A nanobody against yeast Vts1p, mutant by mutant

The target is Vts1p from *Saccharomyces cerevisiae*, an RNA-binding protein; the chain used here may be only one of its domains. The binder is a nanobody, and both chains are numbered sequentially as shown.

Target, Vts1p: GSNVFNNTITHPNAGPTSATSTSTSSNGNTPLSSNSSMNPKSLTDPKLLKNIPMWLKSLRLHKYSDALSGTPWIELIYLDDETLEKKGVLALGARRKLLKAFGIVIDYKERDLIDRSAY
Starting nanobody: QVQLQESGGGLVQAGGSLRLSCAASGSSRIINNMGWYRQAPGKQREFVAISVFDFTLYAGSVKGRFTISRDNAKNTVYLQMNSLEPEDTAVYYCNVIRGGGRYWGQGTQVTVSA

Backbone model:
């Protein structure tokens, strides 16, 4: 299984554990053009969650928009592998990618970390 | 209807370990979305870990200490909890997603004493 979800998206990688520097790369503006499609902040962006075709496009899965965009995000994220396959997502790699993304959104939703405007 | 039975909870001292199990019954097919949540007294239920196929995701507070694993032949998910802290005290709930539905177990108590 993939165990690599604790990505520090901002790096300074302090070398040895004794960090003497304050990581202050905090001008506050994260470029939205970053190519981190499985980034939780990107996946839970309210504008994307309310626009499933664009949400899928950010994952390079927009060929499945016709099959999936009729389902609101709050229902979509709870679909399982079998249901995705029945809806026409026949490629196992696509289903695995969707289910990983759904898991991230579920985590944020269950912790009340998704902005109210997504609802 | 999927039914879930958690086991393995109990009382343990800080620094100790527990292994939780959750067996899903009522499905003849492999369940690919299984996970663990927890609820401490007076708090909302919070995510702990999820296993989707070979992909796993952990809450930040447990990463590096907890390990989710599964046995697909038994439709069973496990949570190995090491280096337990008093803040890990909670009822731990198993969760599966199957057929468009979410199913929850009745929970197992984990208590970590200082």
């Amino acid at each position: 299984g993939s165990n690599v979800f604790n990505n520090t998206i901002t790096h300074p990688n302090a070398g040895p554990t004794s960090a003497t520097s304050t990581s202050t790369s905090s001008n506050g503006n994260t470029p939205l053009s970053s190519n981190s499609s499985m980034n939780p902040k990107s996946l839970t962006d309210p504008k994307l969650l309310k626009n499933i075709p664009m949400w899928l496009k950010s994952l390079r899965l927009h060929k499945y928009s016709d099959a999936l965009s009729g389902t609101p995000w709050i229902e979509l994220i709870y679909l399982d592998d079998e249901t995705l396959e029945k809806k026409g997502v026949l490629a196992l790699g696509a289903r695995r990618k969707l289910l990983k993304a759904f898991g991230i959104v579920i985590d944020y939703k269950e912790r009340d970390l998704i902005d109210r405007s997504a609802y | 209807q999927v039914q879930l039975q958690e086991s393995g909870g109990g009382l343990v001292q800080a620094g100790g370990s527990l292994r939780l199990s959750c067996a899903a019954s009522g499905s003849s097919r492999i369940i690919n979305n299984m996970g663990w949540y927890r609820q401490a007294p007076g708090k909302q239920r919070e995510f702990v870990a999820i296993s989707v196929f070979d992909f796993t995701l952990y809450a930040g507070s447990v990463k590096g200490r907890f390990t989710i694993s599964r046995d697909n032949a038994k439709n069973t998910v496990y949570l190995q909890m090491n280096s337990l802290e008093p803040e890990d005290t909670a009822v731990y709930y198993c969760n599966v997603i199957r057929g468009g539905g979410r199913y929850w177990g009745q929970g197992t108590q984990v208590t970590v004493s200082a």

The starting design sat mainly on the target's helices. In CDR2, F53 packed on the target's D81, L92, R96 and L99, V52 on L99, F55 on K100 and L57 on D107, while D54 formed a salt bridge with R96. In CDR3, R98 paired with D80 and E82, the backbone of G99 hydrogen-bonded to D80, I97 packed on Y78, and R102 reached Y78 and E110. R29 in CDR1 also paired with E82, and framework residues Y37 and F47 rested on E110 and D107.

Structures and outcomes alike come from computation; nothing here has been tested at the bench. Each mutant was built on the incumbent, the best design so far, and its changes were kept or dropped together.

1. The first mutant carried F53W, D54Q and R98H. In the starting design, F53 covered the target's D81, L92, R96 and L99, D54 paired with R96, and R98 with D80 and E82. Quick pass on the trio: it seems to hurt predicted binding, so the starting design stayed the incumbent. The model gave no pose firm enough to show new contacts. A likely factor is charge, since Q54 is neutral and H98 mostly so.

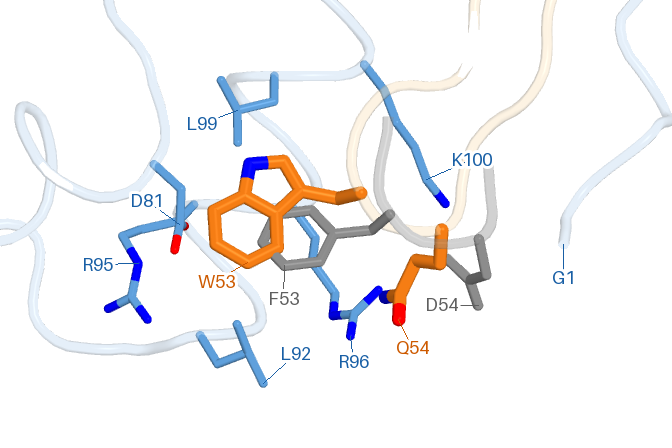
F53W and D54Q (new side chains orange, old ones gray) near the target's D81, L92, R96 and L99 (blue), laid onto the earlier pose. These views use one predicted model apiece and draw its polar contacts as dashes; a bond that most other predictions lack is treated as absent in the text.

2. The next mutant combined F53L, I97N and G100Y. F53 had its four target neighbors, I97 packed on Y78, and G100 only brushed Y78, D80 and T83. Predicted binding verdict: improved, and all three changes were carried forward. The pose shifted. L53 kept D81, R96 and L99 but lost L92, and N97 still packed on Y78. Y100 now packed on the target's E75 and L79 and hydrogen-bonded to K87, while R102 came near K109, a like charge. The gain may owe something to Y100, whose large aromatic side chain replaced none at all.

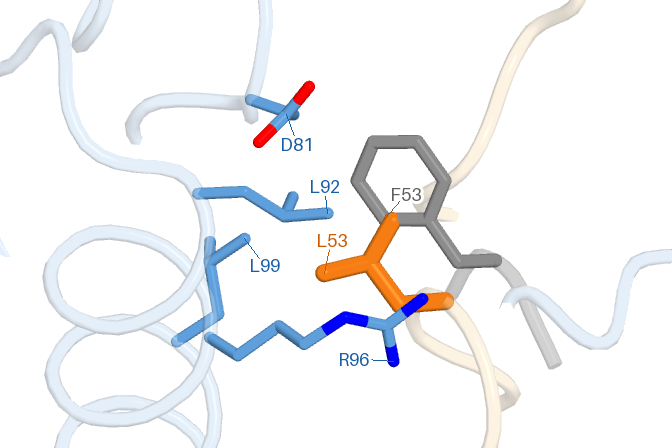
F53L beside the target's D81, L92, R96 and L99.

3. I50A, G99L and R102L came next. I50 had no steady target contact; G99 hydrogen-bonded through its backbone to the target's D80 and T83; R102 packed on Y78 and paired with E110, with K109 close by. Our model suggests that this set strongly hinders recognition of the target, and the incumbent stood. No reliable pose emerged. R102L probably contributed by removing the positive charge that faced E110.

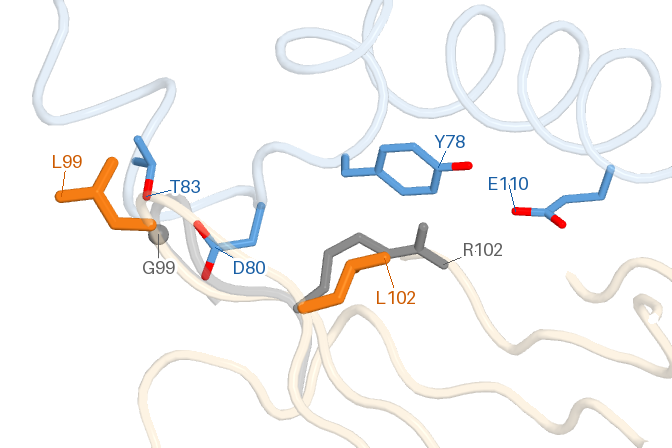
G99L and R102L near the target's Y78, D80, T83 and E110, laid onto the earlier pose.

4. This mutant held L57Y, R98T and Y100N. L57 packed on the target's G103 and D107, R98 paired with E82, and Y100 packed on E75 and L79 and hydrogen-bonded to K87. The short version: likely much worse binding, and none of the three was kept. The new contacts could not be read with confidence. Uncharged T98 cannot form a salt bridge with E82, which is one plausible cause.

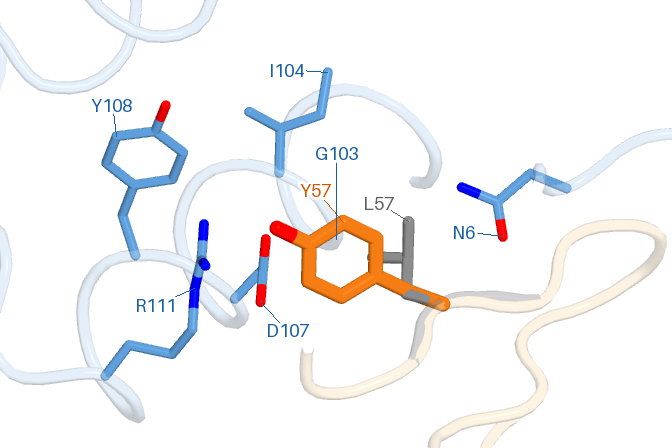
L57Y near the target's N6, G103, I104 and D107, laid onto the earlier pose.

5. Here the changes were N33W, V52P and R98K. N33 grazed the target's Y78 and L79, V52 packed on L99, and R98 paired with E82. Upon these changes, the complex was predicted to form far more readily, and the mutant became the incumbent. W33 packed on D80, P52 stayed on L99, and K98 kept the salt bridge with E82. N97 exchanged its packing on Y78 for a side-chain hydrogen bond to that residue's backbone, and L53 let go of R96. The broad aromatic W33 may account for part of the gain, but the three changes were never separated.

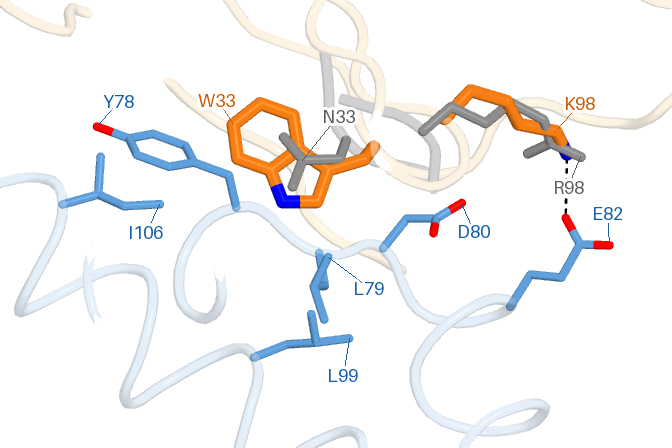
N33W and R98K near the target's Y78, L79, D80 and E82.

6. D54E, F55R and G99R followed. D54 paired with the target's R96, F55 packed on I9, L99 and K100, and the G99 backbone hydrogen-bonded to D80. Quick pass on this set: it seems to hurt predicted binding badly, and the incumbent was retained. The model settled on no dependable pose. F55R probably did harm by bringing a positive charge close to K100; D54E at least preserved the negative charge.

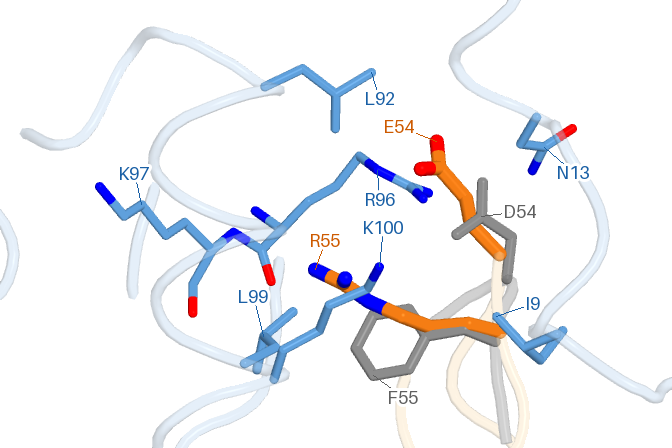
F55R and D54E near the target's I9, R96, L99 and K100, laid onto the earlier pose.

7. The next three changes were D54Y, F55L and R102E. D54 held its salt bridge with the target's R96, F55 lay on I9, L99 and K100, and R102 packed on Y78. Predicted binding verdict: much worsened, so all three were dropped. The pose was too uncertain to interpret. Y54 has no negative charge to offer R96, which may be part of the story.

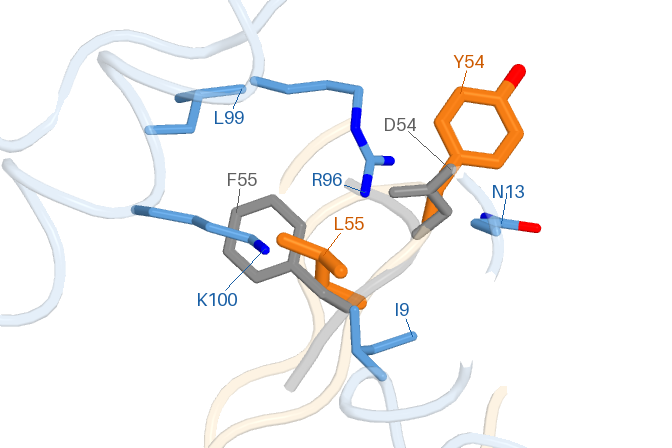
F55L and D54Y near the target's I9, R96, L99 and K100, laid onto the earlier pose.

8. This mutant brought together R29Y, L53K and R102F. R29 paired with the target's E82 despite having K86 nearby, L53 packed on D81 and L99, and R102 on Y78. Our model suggests that the combination severely hinders recognition of the target, and the incumbent was unchanged. It offered no trustworthy contacts. L53K likely hurt by setting a charged group where an oily one had met L99.

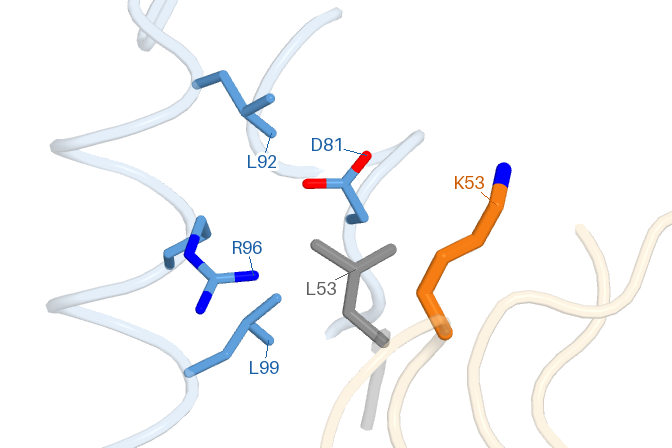
L53K near the target's D81, L92, R96 and L99, laid onto the earlier pose.

9. P52W, F55Y and G99L were next. P52 packed on the target's L99, F55 on I9, L99 and K100, and the G99 backbone hydrogen-bonded to D80. The short version: likely far worse binding, with nothing carried forward. Again, the modelled pose was not secure enough to read. W is much bulkier than P, so crowding at position 52 is a reasonable suspicion.

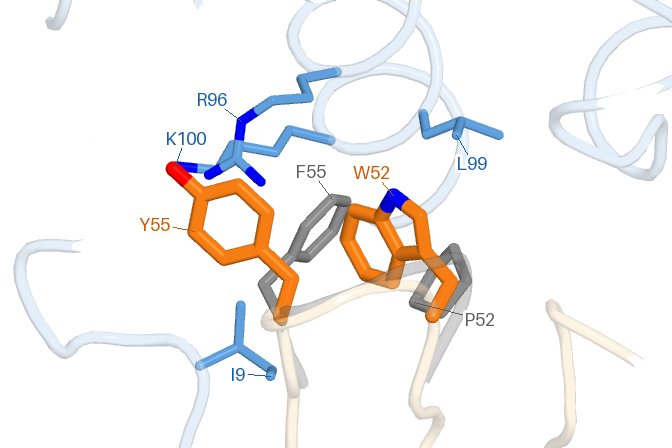
F55Y and P52W near the target's I9, R96, L99 and K100, laid onto the earlier pose.

10. L53V, T56L and K98N were combined. L53 packed on the target's D81 and L99, T56 skimmed N7 and I9, and K98 paired with E82. Upon these changes, the complex was predicted to form far less readily, and the incumbent held. Its new contacts remained unresolved. The lost positive charge at 98 is a probable contributor.

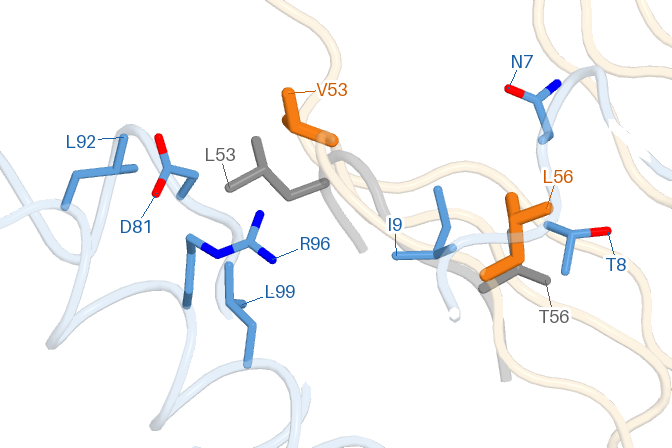
T56L and L53V near the target's N7, I9, D81 and L99, laid onto the earlier pose.

11. P52S, F55W and R102L came together. P52 packed on the target's L99, F55 on I9, L99 and K100, and R102 on Y78. Quick pass on the three: they seem to hurt predicted binding greatly, and were dropped. No pose earned enough confidence to explain how. Polar S52 may simply suit L99 less well than P52 did.

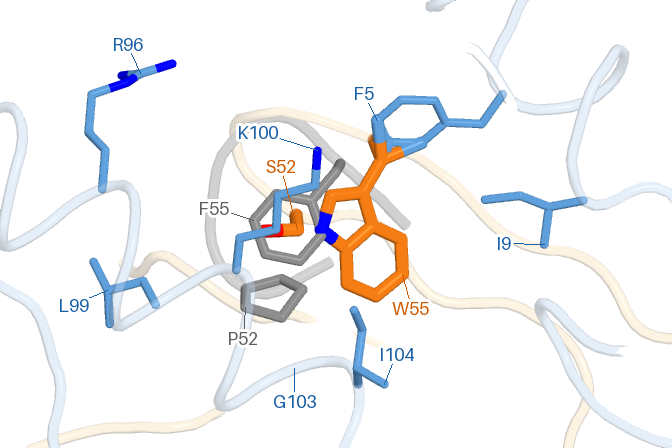
F55W and P52S near the target's I9, R96, L99 and K100.

12. This mutant had two changes, T56S and G101Q. T56 touched the target's N7 and I9 only lightly, and G101 had no steady contact. Predicted binding verdict: improved, and both changes joined the incumbent. S56 still grazed N7, and Q101 gained no lasting contact. These contacts do not explain the improvement.

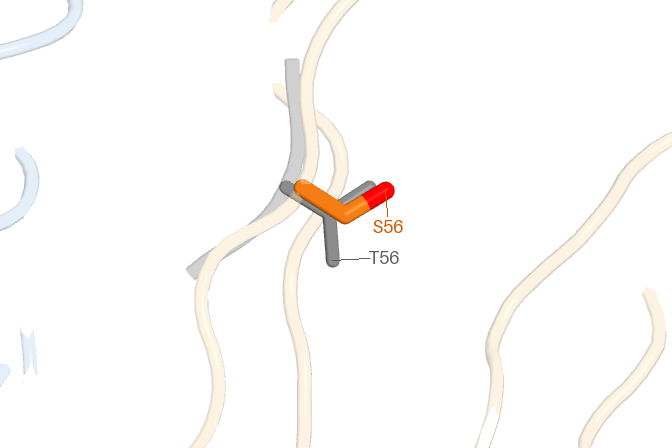
T56S, with the old binder laid onto the new pose; no target residue is close enough to be drawn.

13. L57Y returned, this time with K98A. L57 packed on the target's G103, and K98 paired with E82. Our model suggests that the pair greatly hinders recognition of the target, so the incumbent remained. The pose could not be trusted. A98 has no charge to set against E82, a likely part of the loss.

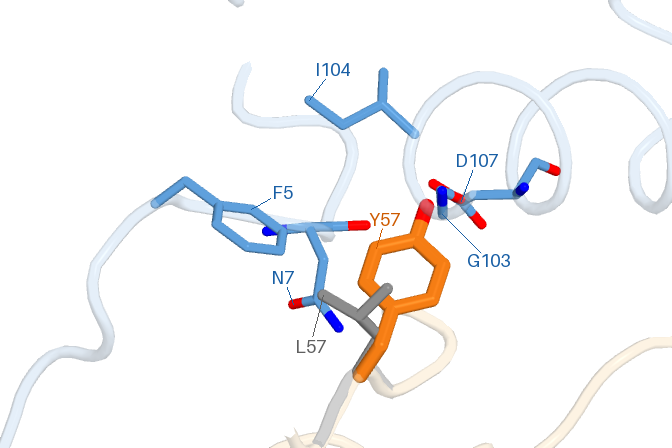
L57Y near the target's N7, G103, I104 and D107, laid onto the earlier pose.

14. L57T and N97F were paired. L57 packed on the target's G103, and the N97 side chain hydrogen-bonded to the backbone of Y78. The short version: likely much worse binding, and neither change was kept. The pose shifted: T57 had no steady contact, while F97 packed on Y78. R29 packed on E82, W33 moved from D80 to I106, and R102 paired with E110, but F47 lost E110 and Y100 lost its hydrogen bond to K87. The F97 side chain cannot hydrogen-bond as N97 did, which may have mattered.

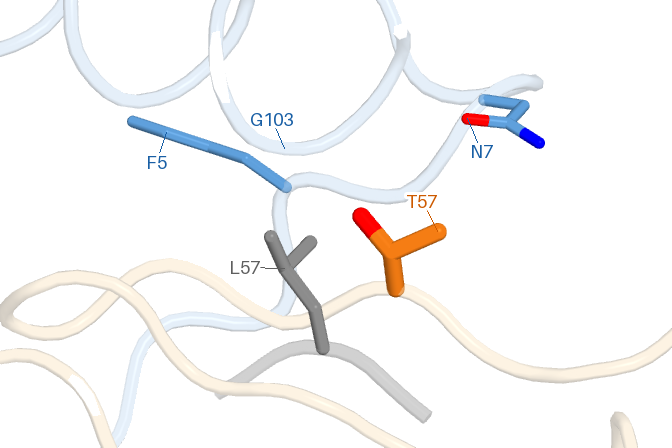
L57T near the target's F5, N7 and G103.

15. W33N, Y58T and Y100Q were next. W33 packed on the target's D80, Y58 brushed N7 and T8, and Y100 packed on L79 and T83 and hydrogen-bonded to K87. Upon these changes, the complex was predicted to form far less readily, and the incumbent stayed. In a shifted pose, N33 made only light contacts, T58 none that lasted, and Q100 kept just L79. Y37 reached I106, Q44 reached D112 and F55 reached R96, but F47 lost E110, L57 lost G103 and N97 lost its hydrogen bond. Losing three aromatic side chains at once probably weakened the packing.

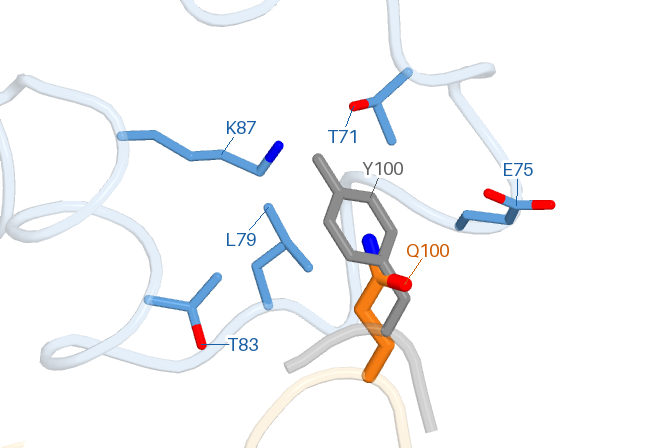
Y100Q near the target's E75, L79, T83 and K87.

16. D54S came with A59T. D54 paired with the target's R96; A59 had no steady contact. Quick pass on the two: they seem to hurt predicted binding, though less drastically than many earlier sets, and were not adopted. S54 hydrogen-bonded to R96, T59 grazed D107 and R111, and R102 paired with E110. An uncharged S54 is probably a weaker partner for R96 than D54.

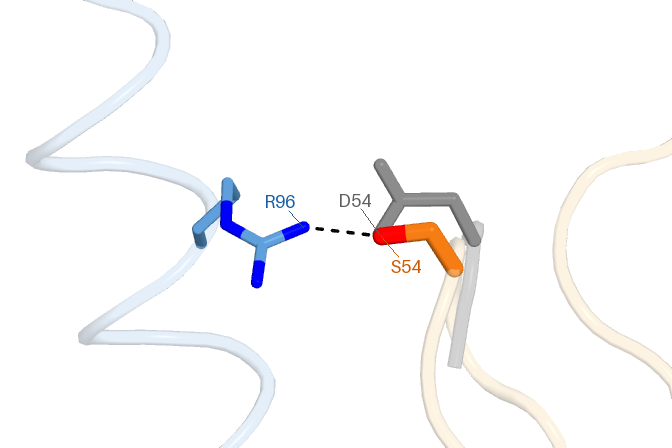
D54S beside the target's R96.

17. L53I and F55V were tried together. L53 packed on the target's D81 and L99, and F55 on L99 and K100. Predicted binding verdict: much worsened, and the incumbent survived. No clear pose came back. V55 is smaller than F55 and not aromatic, so it likely covers less of the target.

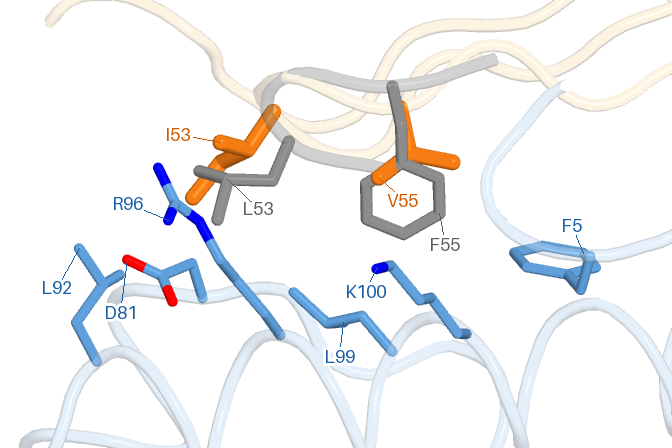
L53I and F55V near the target's D81, R96, L99 and K100, laid onto the earlier pose.

18. The last mutant carried N32D, F55Y and Y100S. N32 lay lightly against the target's D81, F55 packed on L99 and K100, and Y100 packed on L79 and T83 and hydrogen-bonded to K87. Our model suggests that this trio strongly hinders recognition of the target, and it was set aside. The modelled contacts were not reliable. N32D probably added repulsion by placing a negative charge near D81.

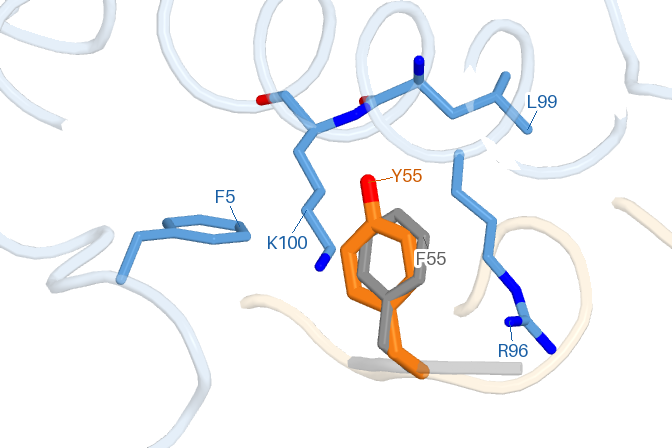
F55Y near the target's F5, R96, L99 and K100, laid onto the earlier pose.

The best design was therefore the mutant with T56S and G101Q, which also carried N33W, V52P, F53L, I97N, R98K and G100Y. It was predicted to bind far better than the starting design, with moderate confidence in its interface.

Final nanobody: QVQLQESGGGLVQAGGSLRLSCAASGSSRIINWMGWYRQAPGKQREFVAISPLDFSLYAGSVKGRFTISRDNAKNTVYLQMNSLEPEDTAVYYCNVNKGYQRYWGQGTQVTVSA

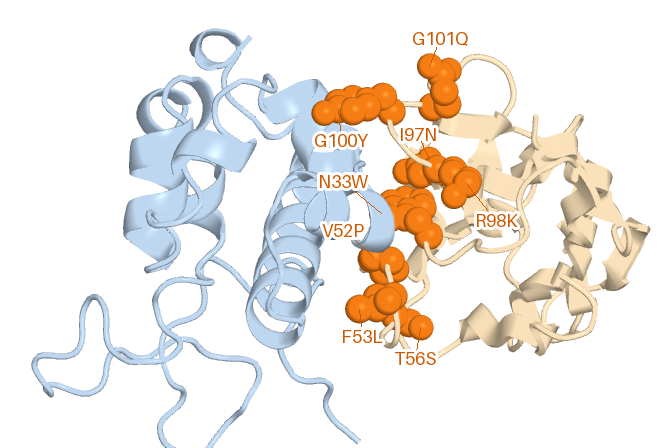
The whole final complex, target pale blue and binder pale orange, with side chains that differ from the start as orange spheres.

What does this target want from a binder? The predictions favor matching its charges. Position 98 should be basic to face the target's E82: R and K both served, while H, T, N and A all appeared in losing mutants. Position 54 is best left as D, opposite R96. S, Q, Y and even E lost there, although always with other changes alongside.

Between those charges, the predictions favor a snug, mostly nonpolar CDR2. L53 and P52 meet L99, F55 covers L99 and K100, and L57 rests on G103. Every substitute tried for F55 or L57 fell in a losing set, as did W or S at 52 and W, K, V or I at 53. Since none was tested alone, this is a reason for caution, not proof against any one of them.

In the other loops, the favored residues are W33 against D80, Y100 against L79, T83 and K87, and N97 on the backbone of Y78. G99 is best kept, as its backbone hydrogen-bonds to D80 and both L and R lost there. R102, on Y78, is also worth keeping: L, E and F all fell in losing sets. What to avoid, then, is neutralizing 54 or 98, adding positive charge near K100 or negative charge near D81, and trimming the aromatic residues at 33, 55 and 100.